The target was a short chain dehydrogenase from Robiginitalea.

Target sequence: MRKILVCTLLFFYYPSFSQTLTDESDKEELTYVLSNIQRTVEGHKSIFDGAFYFRVYQIWDSRGTPEGTFPGSEEAYSAYYIAVSPDGDYYVGAELFKVGGLIAPEWLGIEPQQYPEVKIRFRHGPHNQRKVVEYVLRPEIR

Starting minibinder sequence: MKRKKMTPEEFRKNLKKHIEKAMKYVDEQIQEIRENYPPDDEEGKREESRLKGLYNILADAYEEQFG

The predicted pose of the binder on its target:
Amino acid sequence: MRKILVCTLLFFYYPSFSQTLTDESDKEELTYVLSNIQRTVEGHKSIFDGAFYFRVYQIWDSRGTPEGTFPGSEEAYSAYYIAVSPDGDYYVGAELFKVGGLIAPEWLGIEPQQYPEVKIRFRHGPHNQRKVVEYVLRPEIR
Amino acid sequence: MKRKKMTPEEFRKNLKKHIEKAMKYVDEQIQEIRENYPPDDEEGKREESRLKGLYNILADAYEEQFG
Repeated sequence: MRKILVCTLLFFYYPSFSQTLTDESDKEELTYVLSNIQRTVEGHKSIFDGAFYFRVYQIWDSRGTPEGTFPGSEEAYSAYYIAVSPDGDYYVGAELFKVGGLIAPEWLGIEPQQYPEVKIRFRHGPHNQRKVVEYVLRPEIR
Repeated sequence: MKRKKMTPEEFRKNLKKHIEKAMKYVDEQIQEIRENYPPDDEEGKREESRLKGLYNILADAYEEQFG
């Protein structure tokens, strides 16, 4: 069986803490759309001399715990979708990644590593405990 | 997945269809959340909010391109 079992093996006490990077490419319609529209919430970046073109979207999911939208309340949660395709119009080969569980995040950008890896960075967390988190993406666009 | 060249007209038709299908998929996911979580469940509320935000991105793109 080659299905990925998403399992936080040790601690079920915090299921709402899933600051996880997931590959969402099997959502084919969403992947196609998010890799081809011009509307993004965060900036674009072309990396490895145009091998990868990234589109970054931020989405509120502020109904997480704790509520973060009123004065004196806790910080709001957001998720990010990151679509990657080859640089160039009208291509279908694309991948989609999601980072969920970020508290009031600030997108810090994409930095190329050793091809085909890129590092993405966020500053997030409660207003008095902000920290930087990093994820390595390894697109396999064919 | 292989690269495909398409005309601007083919791209526009493909994008329209894919946005419509993506919006339908997201709407179905919202309905599943509403059916499978209690209304006051925090995880359900967060998932619904995320899906609504995603739907709005898709709907805005659709209106902008195909109004």

All structures and binding outcomes described here were predicted by computation, and none was measured.

## Variant 1: K4R and D60S

The starting design, the first parent, received K4R and D60S, and predicted binding was greatly reduced. Binder Lys4 had only grazed target Tyr90, whereas Asp60, on the binder's second helix, had formed a salt bridge with target Arg39. The variant could not be placed reliably on the target. Losing the charge pair was a plausible cause, though neither mutation was tested alone.

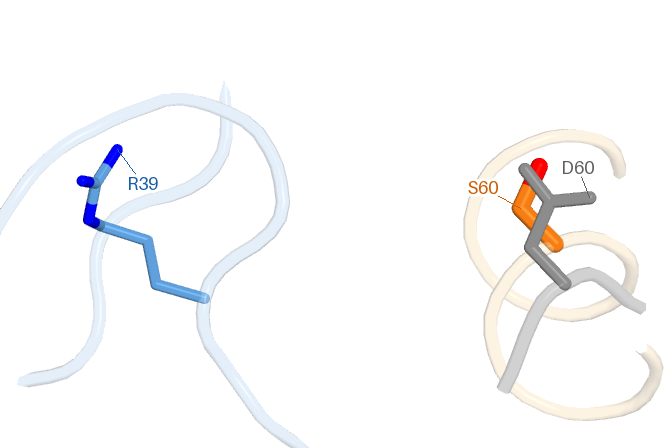
D60S beside target Arg39, with the old side chain in gray, the new one in orange and the target in blue. Here and below, any dashes link polar atoms that lie close in one sampled model; a bond that most other predictions lack is treated as absent in the text.

## Variant 2: L15V and R46L

Together, L15V and R46L were predicted to be very harmful. In the parent, Leu15 on the first helix had rested against target Ile37, and Arg46 on the second against target Asp61 and Tyr77. No dependable complex emerged. The shorter valine may have fallen out of reach, while leucine removed a positive charge beside an acidic target residue.

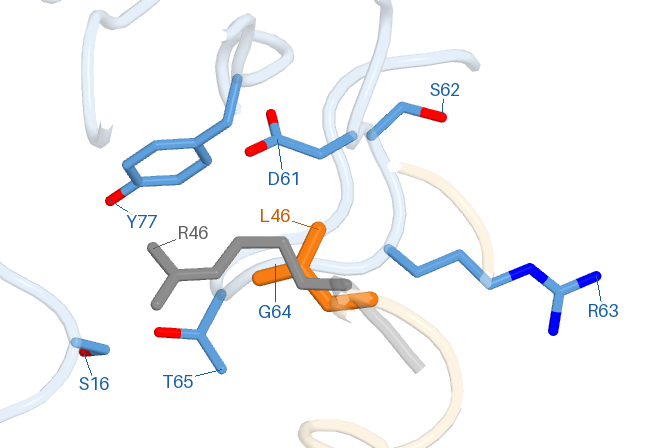
R46L laid onto the parent's pose, near target Asp61, Arg63 and Tyr77.

## Variant 3: H18Q, K45L and A61G

Combining H18Q, K45L and A61G reduced predicted binding. Binder His18 had hydrogen-bonded to target Glu29 and touched target Tyr32, binder Ala61 had met target Ile37, and binder Lys45 had lacked a steady partner. The new arrangement was uncertain, but glycine removed a contacting methyl group and may have loosened the second helix.

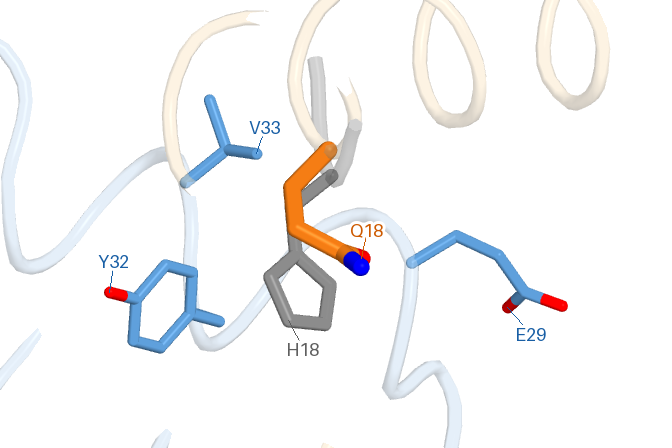
H18Q with target Glu29, Tyr32 and Val33.

## Variant 4: M1I and A22I

With M1I and A22I, predicted binding fell sharply, and no reliable binding mode was found. Binder Met1 had made no lasting contact, but Ala22 on the first helix had sat against target Glu29. A branched isoleucine was probably too bulky for that close approach.

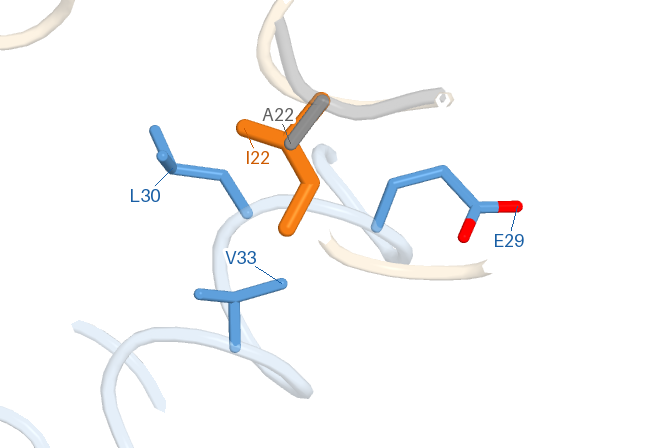
A22I superimposed on the parent's pose, with target Glu29, Leu30 and Val33.

## Variant 5: M6L, L15Y and H18M

The mutations M6L, L15Y and H18M were predicted to be helpful, and this variant became the parent. In the binder's N-terminal loop, Met6 had leaned on target Tyr90; Leu6 formed a backbone-to-backbone hydrogen bond with it and touched target Val92. Binder Tyr15 exchanged leucine's contact with target Ile37 for a broader patch on target Tyr32, Val33 and Asn36. Binder Met18 lay against target Glu29 and Tyr32, without histidine's hydrogen bond.

Elsewhere, binder Lys4 gained a backbone hydrogen bond to target Val92, and binder Lys5 and Pro8 reached target Tyr91 and Tyr90, respectively. The anchored loop and wider aromatic surface apparently outweighed the loss of the salt bridge from binder Asp60 to target Arg39, although no single mutation could be credited.

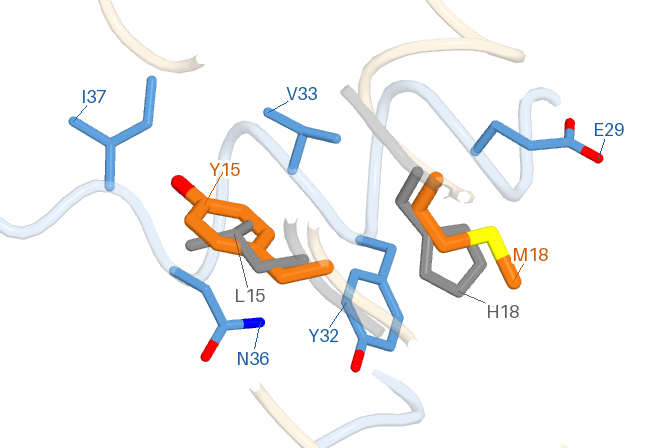
L15Y and H18M with target Glu29, Tyr32, Val33, Asn36 and Ile37.

## Variant 6: K21R and E64N

Introducing K21R and E64N lowered predicted binding. Binder Arg21 touched target Glu29 much as lysine had. Binder Glu64, however, had formed a salt bridge with target Arg39 in this parent, and the shorter, neutral asparagine scarcely reached it. That loss seemed the likelier explanation.

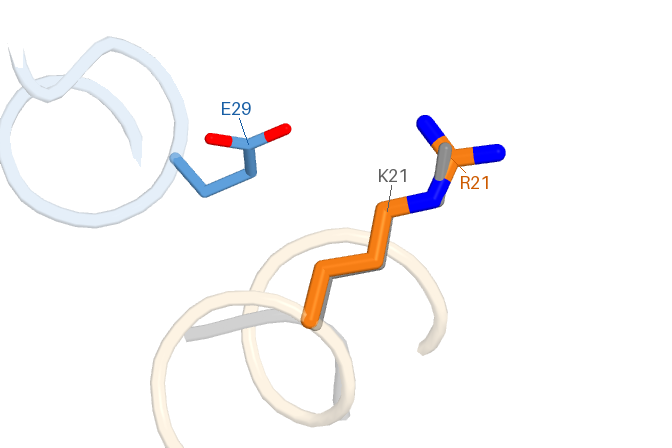
K21R beside target Glu29.

## Variant 7: N14Y and R46V

N14Y and R46V improved predicted binding, and both were carried forward. On the first helix, Asn14 had only brushed target Tyr32, whereas tyrosine packed against it. Binder Val46 touched target Asp61 and Arg63, where arginine had touched target Asp61 and Tyr77, and binder Glu42 gained a salt bridge to target Arg63. Removing the binder's arginine may have made room for the target's, though the added aromatic contact could equally have contributed.

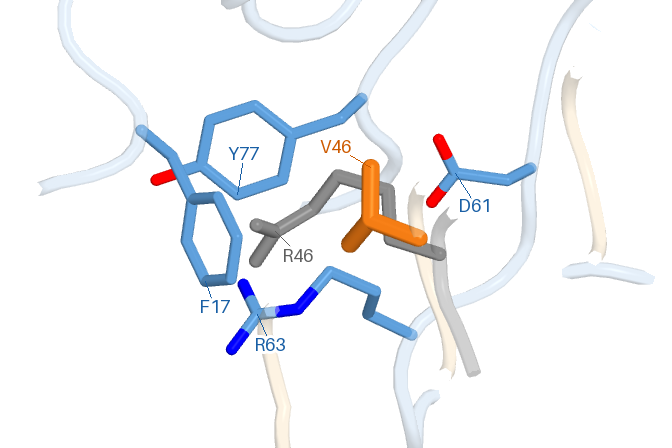
R46V with target Phe17, Asp61, Arg63 and Tyr77.

## Variant 8: A22L and E64Q

The pair A22L and E64Q was predicted to be strongly harmful, leaving no trustworthy complex. Binder Ala22 had contacted target Glu29, and binder Glu64 target Arg39. Crowding at position 22 was again a reasonable inference, but glutamine also removed a negative charge beside the target arginine.

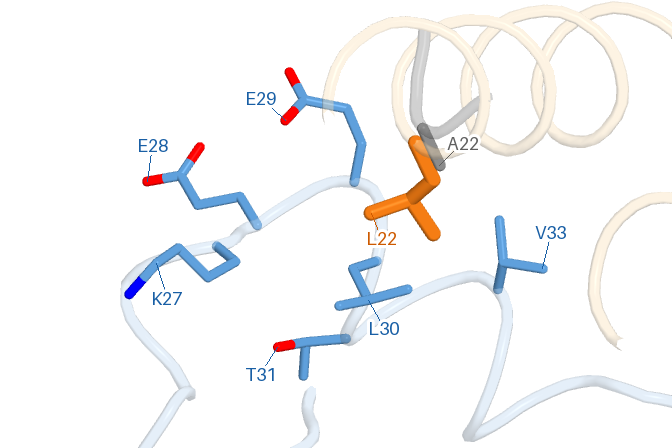
A22L laid onto the parent's pose, near target Glu29, Leu30 and Val33.

## Variant 9: F11L, Y15R and E64Q

After F11L, Y15R and E64Q, predicted binding was much reduced, and the binder's position became uncertain. Binder Phe11 had contacted target Tyr32, Asn36 and Tyr90, next to the patch covered by binder Tyr15. Removing both rings probably dismantled much of this packing, while Gln64 again neutralized the binder side chain near target Arg39.

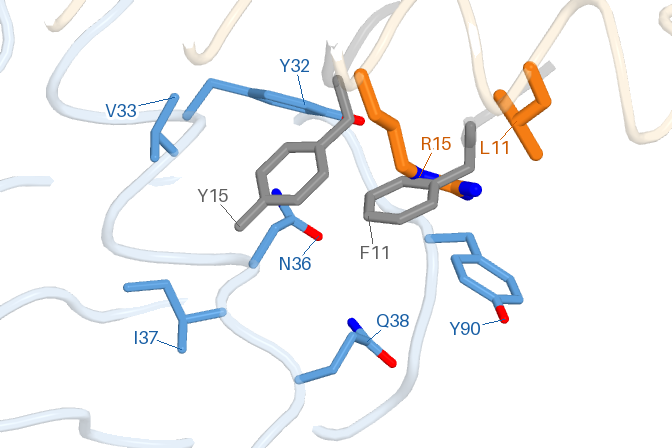
Y15R and F11L overlaid on the parent's pose, with target Tyr32, Val33, Asn36 and Tyr90.

## Variant 10: V46D and L54F

On the second helix, V46D and L54F were predicted to be harmful. Binder Asp46 touched target Ser62 in place of Asp61 and Arg63, while binder Phe54 kept leucine's partners, target Leu30, Ile59 and Tyr81. Binder Glu42 lost its salt bridge, and binder Tyr25 and Ser49 lost contact with target Lys27 and Asp61, respectively. Repulsion between the new aspartate and target Asp61, or the bulk of phenylalanine, may have shifted the binder.

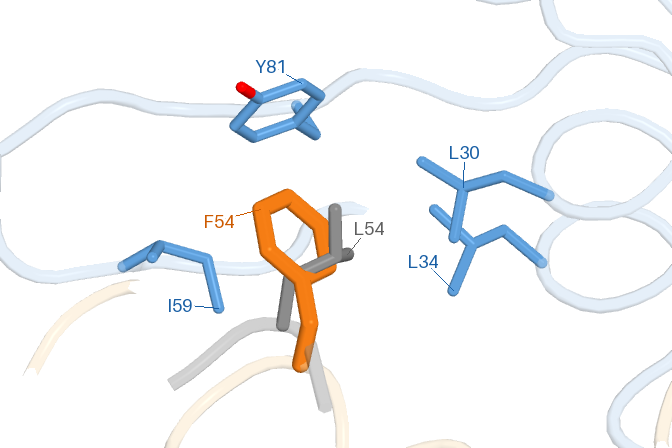
L54F among target Leu30, Leu34, Ile59 and Tyr81.

## Variant 11: F11L, Y15D and S49V

F11L, Y15D and S49V brought a large reduction in predicted binding, with no reliable placement. The binder again lost rings that had covered target Tyr32 and Asn36, and aspartate put a charge where tyrosine had met the nonpolar target Val33. Binder Ser49, which had touched target Asp61, also gave way to a bulkier side chain. These possible costs could not be separated.

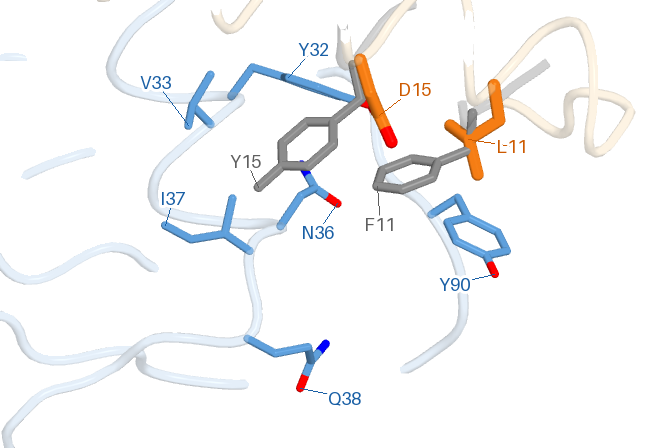
F11L and Y15D with target Tyr32, Val33, Asn36 and Tyr90.

## Variant 12: L6M and L54F

Pairing the reversion L6M with L54F was predicted to be very harmful. Binder Met6 kept the backbone bond to target Tyr90 and the contact with target Val92. Binder Phe54 still touched target Leu30 and Ile59 but traded target Tyr81 for Leu34. Binder Ala22, Tyr25 and Glu42 came away from target Glu29, Lys27 and Arg63, respectively. The larger ring may have displaced the helices, although the modest local changes did not explain the size of the drop.

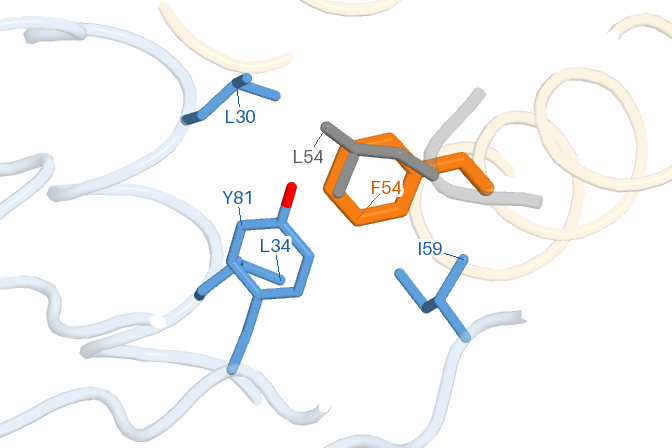
L54F with target Leu30, Leu34, Ile59 and Tyr81.

## Variant 13: P8V, A22N and E64W

When P8V, A22N and E64W were combined, predicted binding dropped steeply. The parent's residues had touched target Tyr90, Glu29 and Arg39, respectively, and no dependable structure showed what replaced those contacts. Asparagine, though polar, was another enlargement of binder Ala22, consistent with a size limit there. The bulky tryptophan could also have interfered.

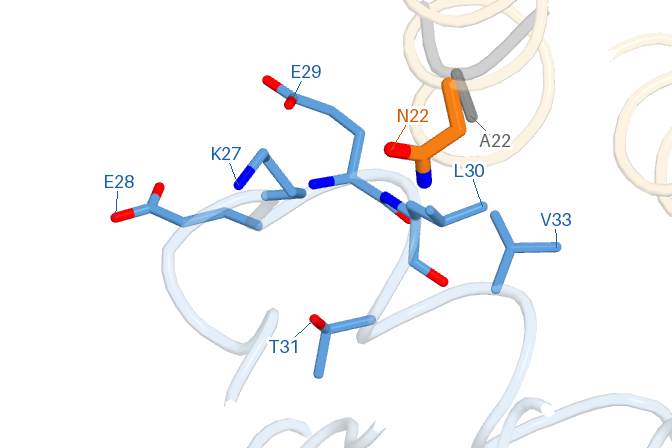
A22N laid onto the parent's pose, near target Glu29, Leu30 and Val33.

## Variant 14: Y14R and A22V

Y14R with A22V greatly reduced predicted binding and left the binding mode unresolved. Arginine removed the binder ring that had lain against target Tyr32. Valine added only modest bulk beside target Glu29, but even that may have been too much, and valine also suits helices less well than alanine.

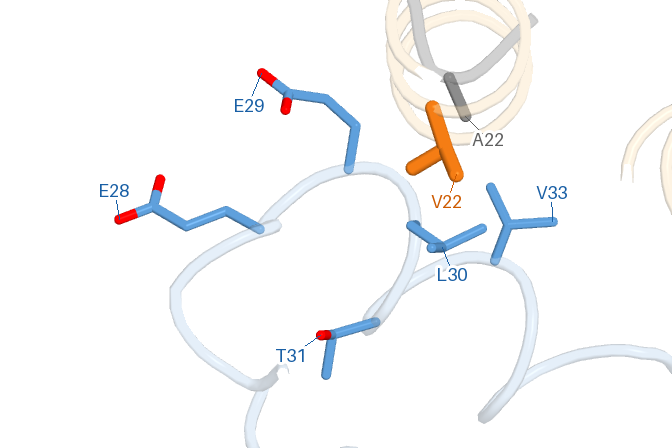
A22V superimposed on the parent's pose, with target Glu29, Leu30 and Val33.

## Variant 15: P8K and F11H

On the first helix, P8K and F11H were predicted to be helpful, and the variant became the parent. Binder Lys8 touched target Tyr90, as proline had. Binder His11 preserved phenylalanine's contacts with target Tyr32, Asn36 and Tyr90 while adding a hydrogen bond to target Tyr32, which binder Leu6 now also reached. A flat ring bearing polar atoms seemed well matched to this patch, although the lysine's contribution was not isolated.

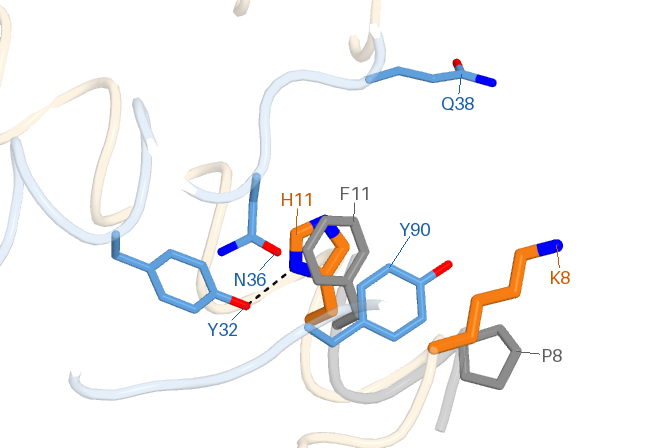
F11H and P8K with target Tyr32, Asn36, Gln38 and Tyr90.

## Variant 16: R3K, K4W and L54M

With R3K, K4W and L54M, predicted binding was reduced. Binder Arg3 had rested on target Pro86 and Arg142, whereas lysine merely grazed target Val92. Binder Trp4 kept the backbone bond to target Val92 and added contacts with target Pro86 and Tyr91, and binder Met54 added target Leu34 to leucine's partners. These gains apparently did not offset losing the arginine's contacts and the one between binder Leu6 and target Tyr32.

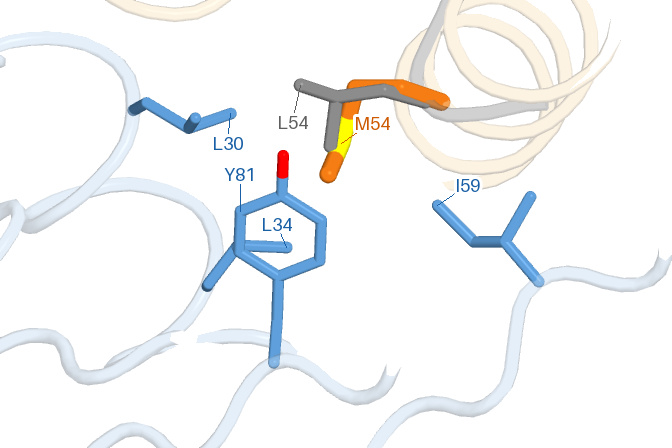
L54M among target Leu30, Leu34, Ile59 and Tyr81.

## Variant 17: S49A and R50E

S49A and R50E left predicted binding essentially unchanged, and the parent was retained. Binder Arg50 had hydrogen-bonded to target Tyr81 but lain near the like charge of target Lys98. Glutamate gave up that bond for a salt bridge with the lysine, still touching target Ala79. Binder Ala49 lost serine's contact with target Asp61 and its hydrogen bond to the backbone of target Ser62, only skimming target Ile59 and Trp60. Binder Glu42 also lost its salt bridge, so gains and losses may have cancelled.

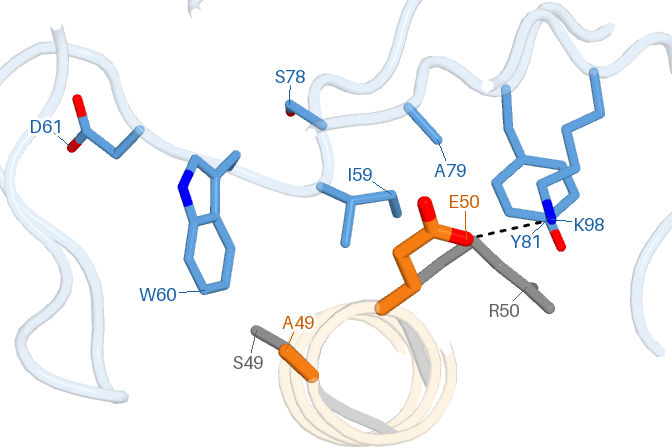
R50E and S49A with target Ile59, Trp60, Asp61, Ala79, Tyr81 and Lys98.

## Variant 18: K2Q and L6D

In the binder's N-terminal loop, K2Q and L6D were predicted to be severely harmful. Binder Lys2 had barely reached target Arg142, but binder Leu6 had engaged target Tyr32, Tyr90 and Val92. Neither replacement held a steady contact. Binder Lys4, Lys5 and His11 also lost their links to target Val92, Tyr91 and Asn36, respectively. A charged side chain on this largely nonpolar surface probably released the loop, backbone bonds included.

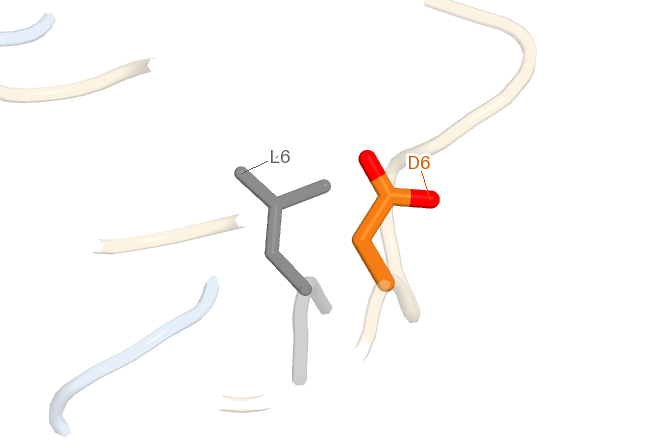
L6D with the parent laid onto the variant's pose and no target residue close enough to be drawn.

## The resulting design

Variant 15 was the best overall, with predicted binding greatly improved over the start and a confidently modelled interface. It carried M6L, P8K, F11H, N14Y, L15Y, H18M and R46V.

Final sequence: MKRKKLTKEEHRKYYKKMIEKAMKYVDEQIQEIRENYPPDDEEGKVEESRLKGLYNILADAYEEQFG

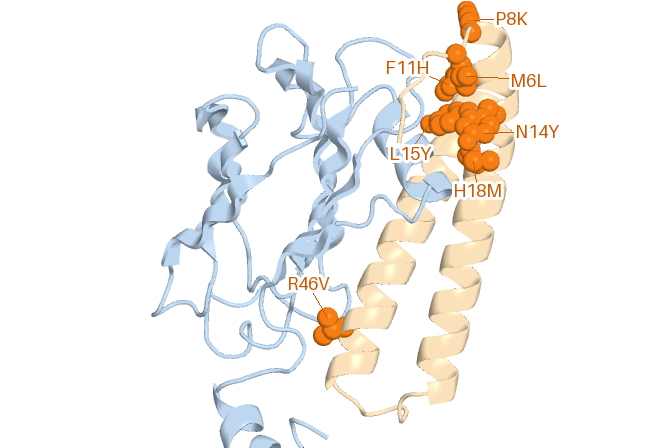
The whole final complex, with the target in pale blue, the binder in pale orange and side chains that differ from the start as orange spheres.

## What the predictions favored

Because mutations always came in groups, preferences at individual positions remained inferences. The predictions favored a binder loop held by backbone hydrogen bonds from positions 4 and 6 to target Val92 and Tyr90, with a nonpolar leucine at 6. On the first helix, they favored surrounding target Tyr32 with a hydrogen-bonding ring at 11, tyrosines at 14 and 15, and methionine at 18, while keeping a small alanine at 22.

On the second helix, they favored leucine at 54 against target Leu30, Ile59 and Tyr81, valine at 46, and glutamates at 42 and 64 near target Arg63 and Arg39. Binder Ile19, Ile57 and Leu58 supplied further nonpolar contacts but were never varied. The predictions disfavored variants that enlarged binder position 22, put a charge at 6 or 15, removed the first helix's interface rings, neutralized binder Glu64, or replaced binder Leu54 with phenylalanine or methionine.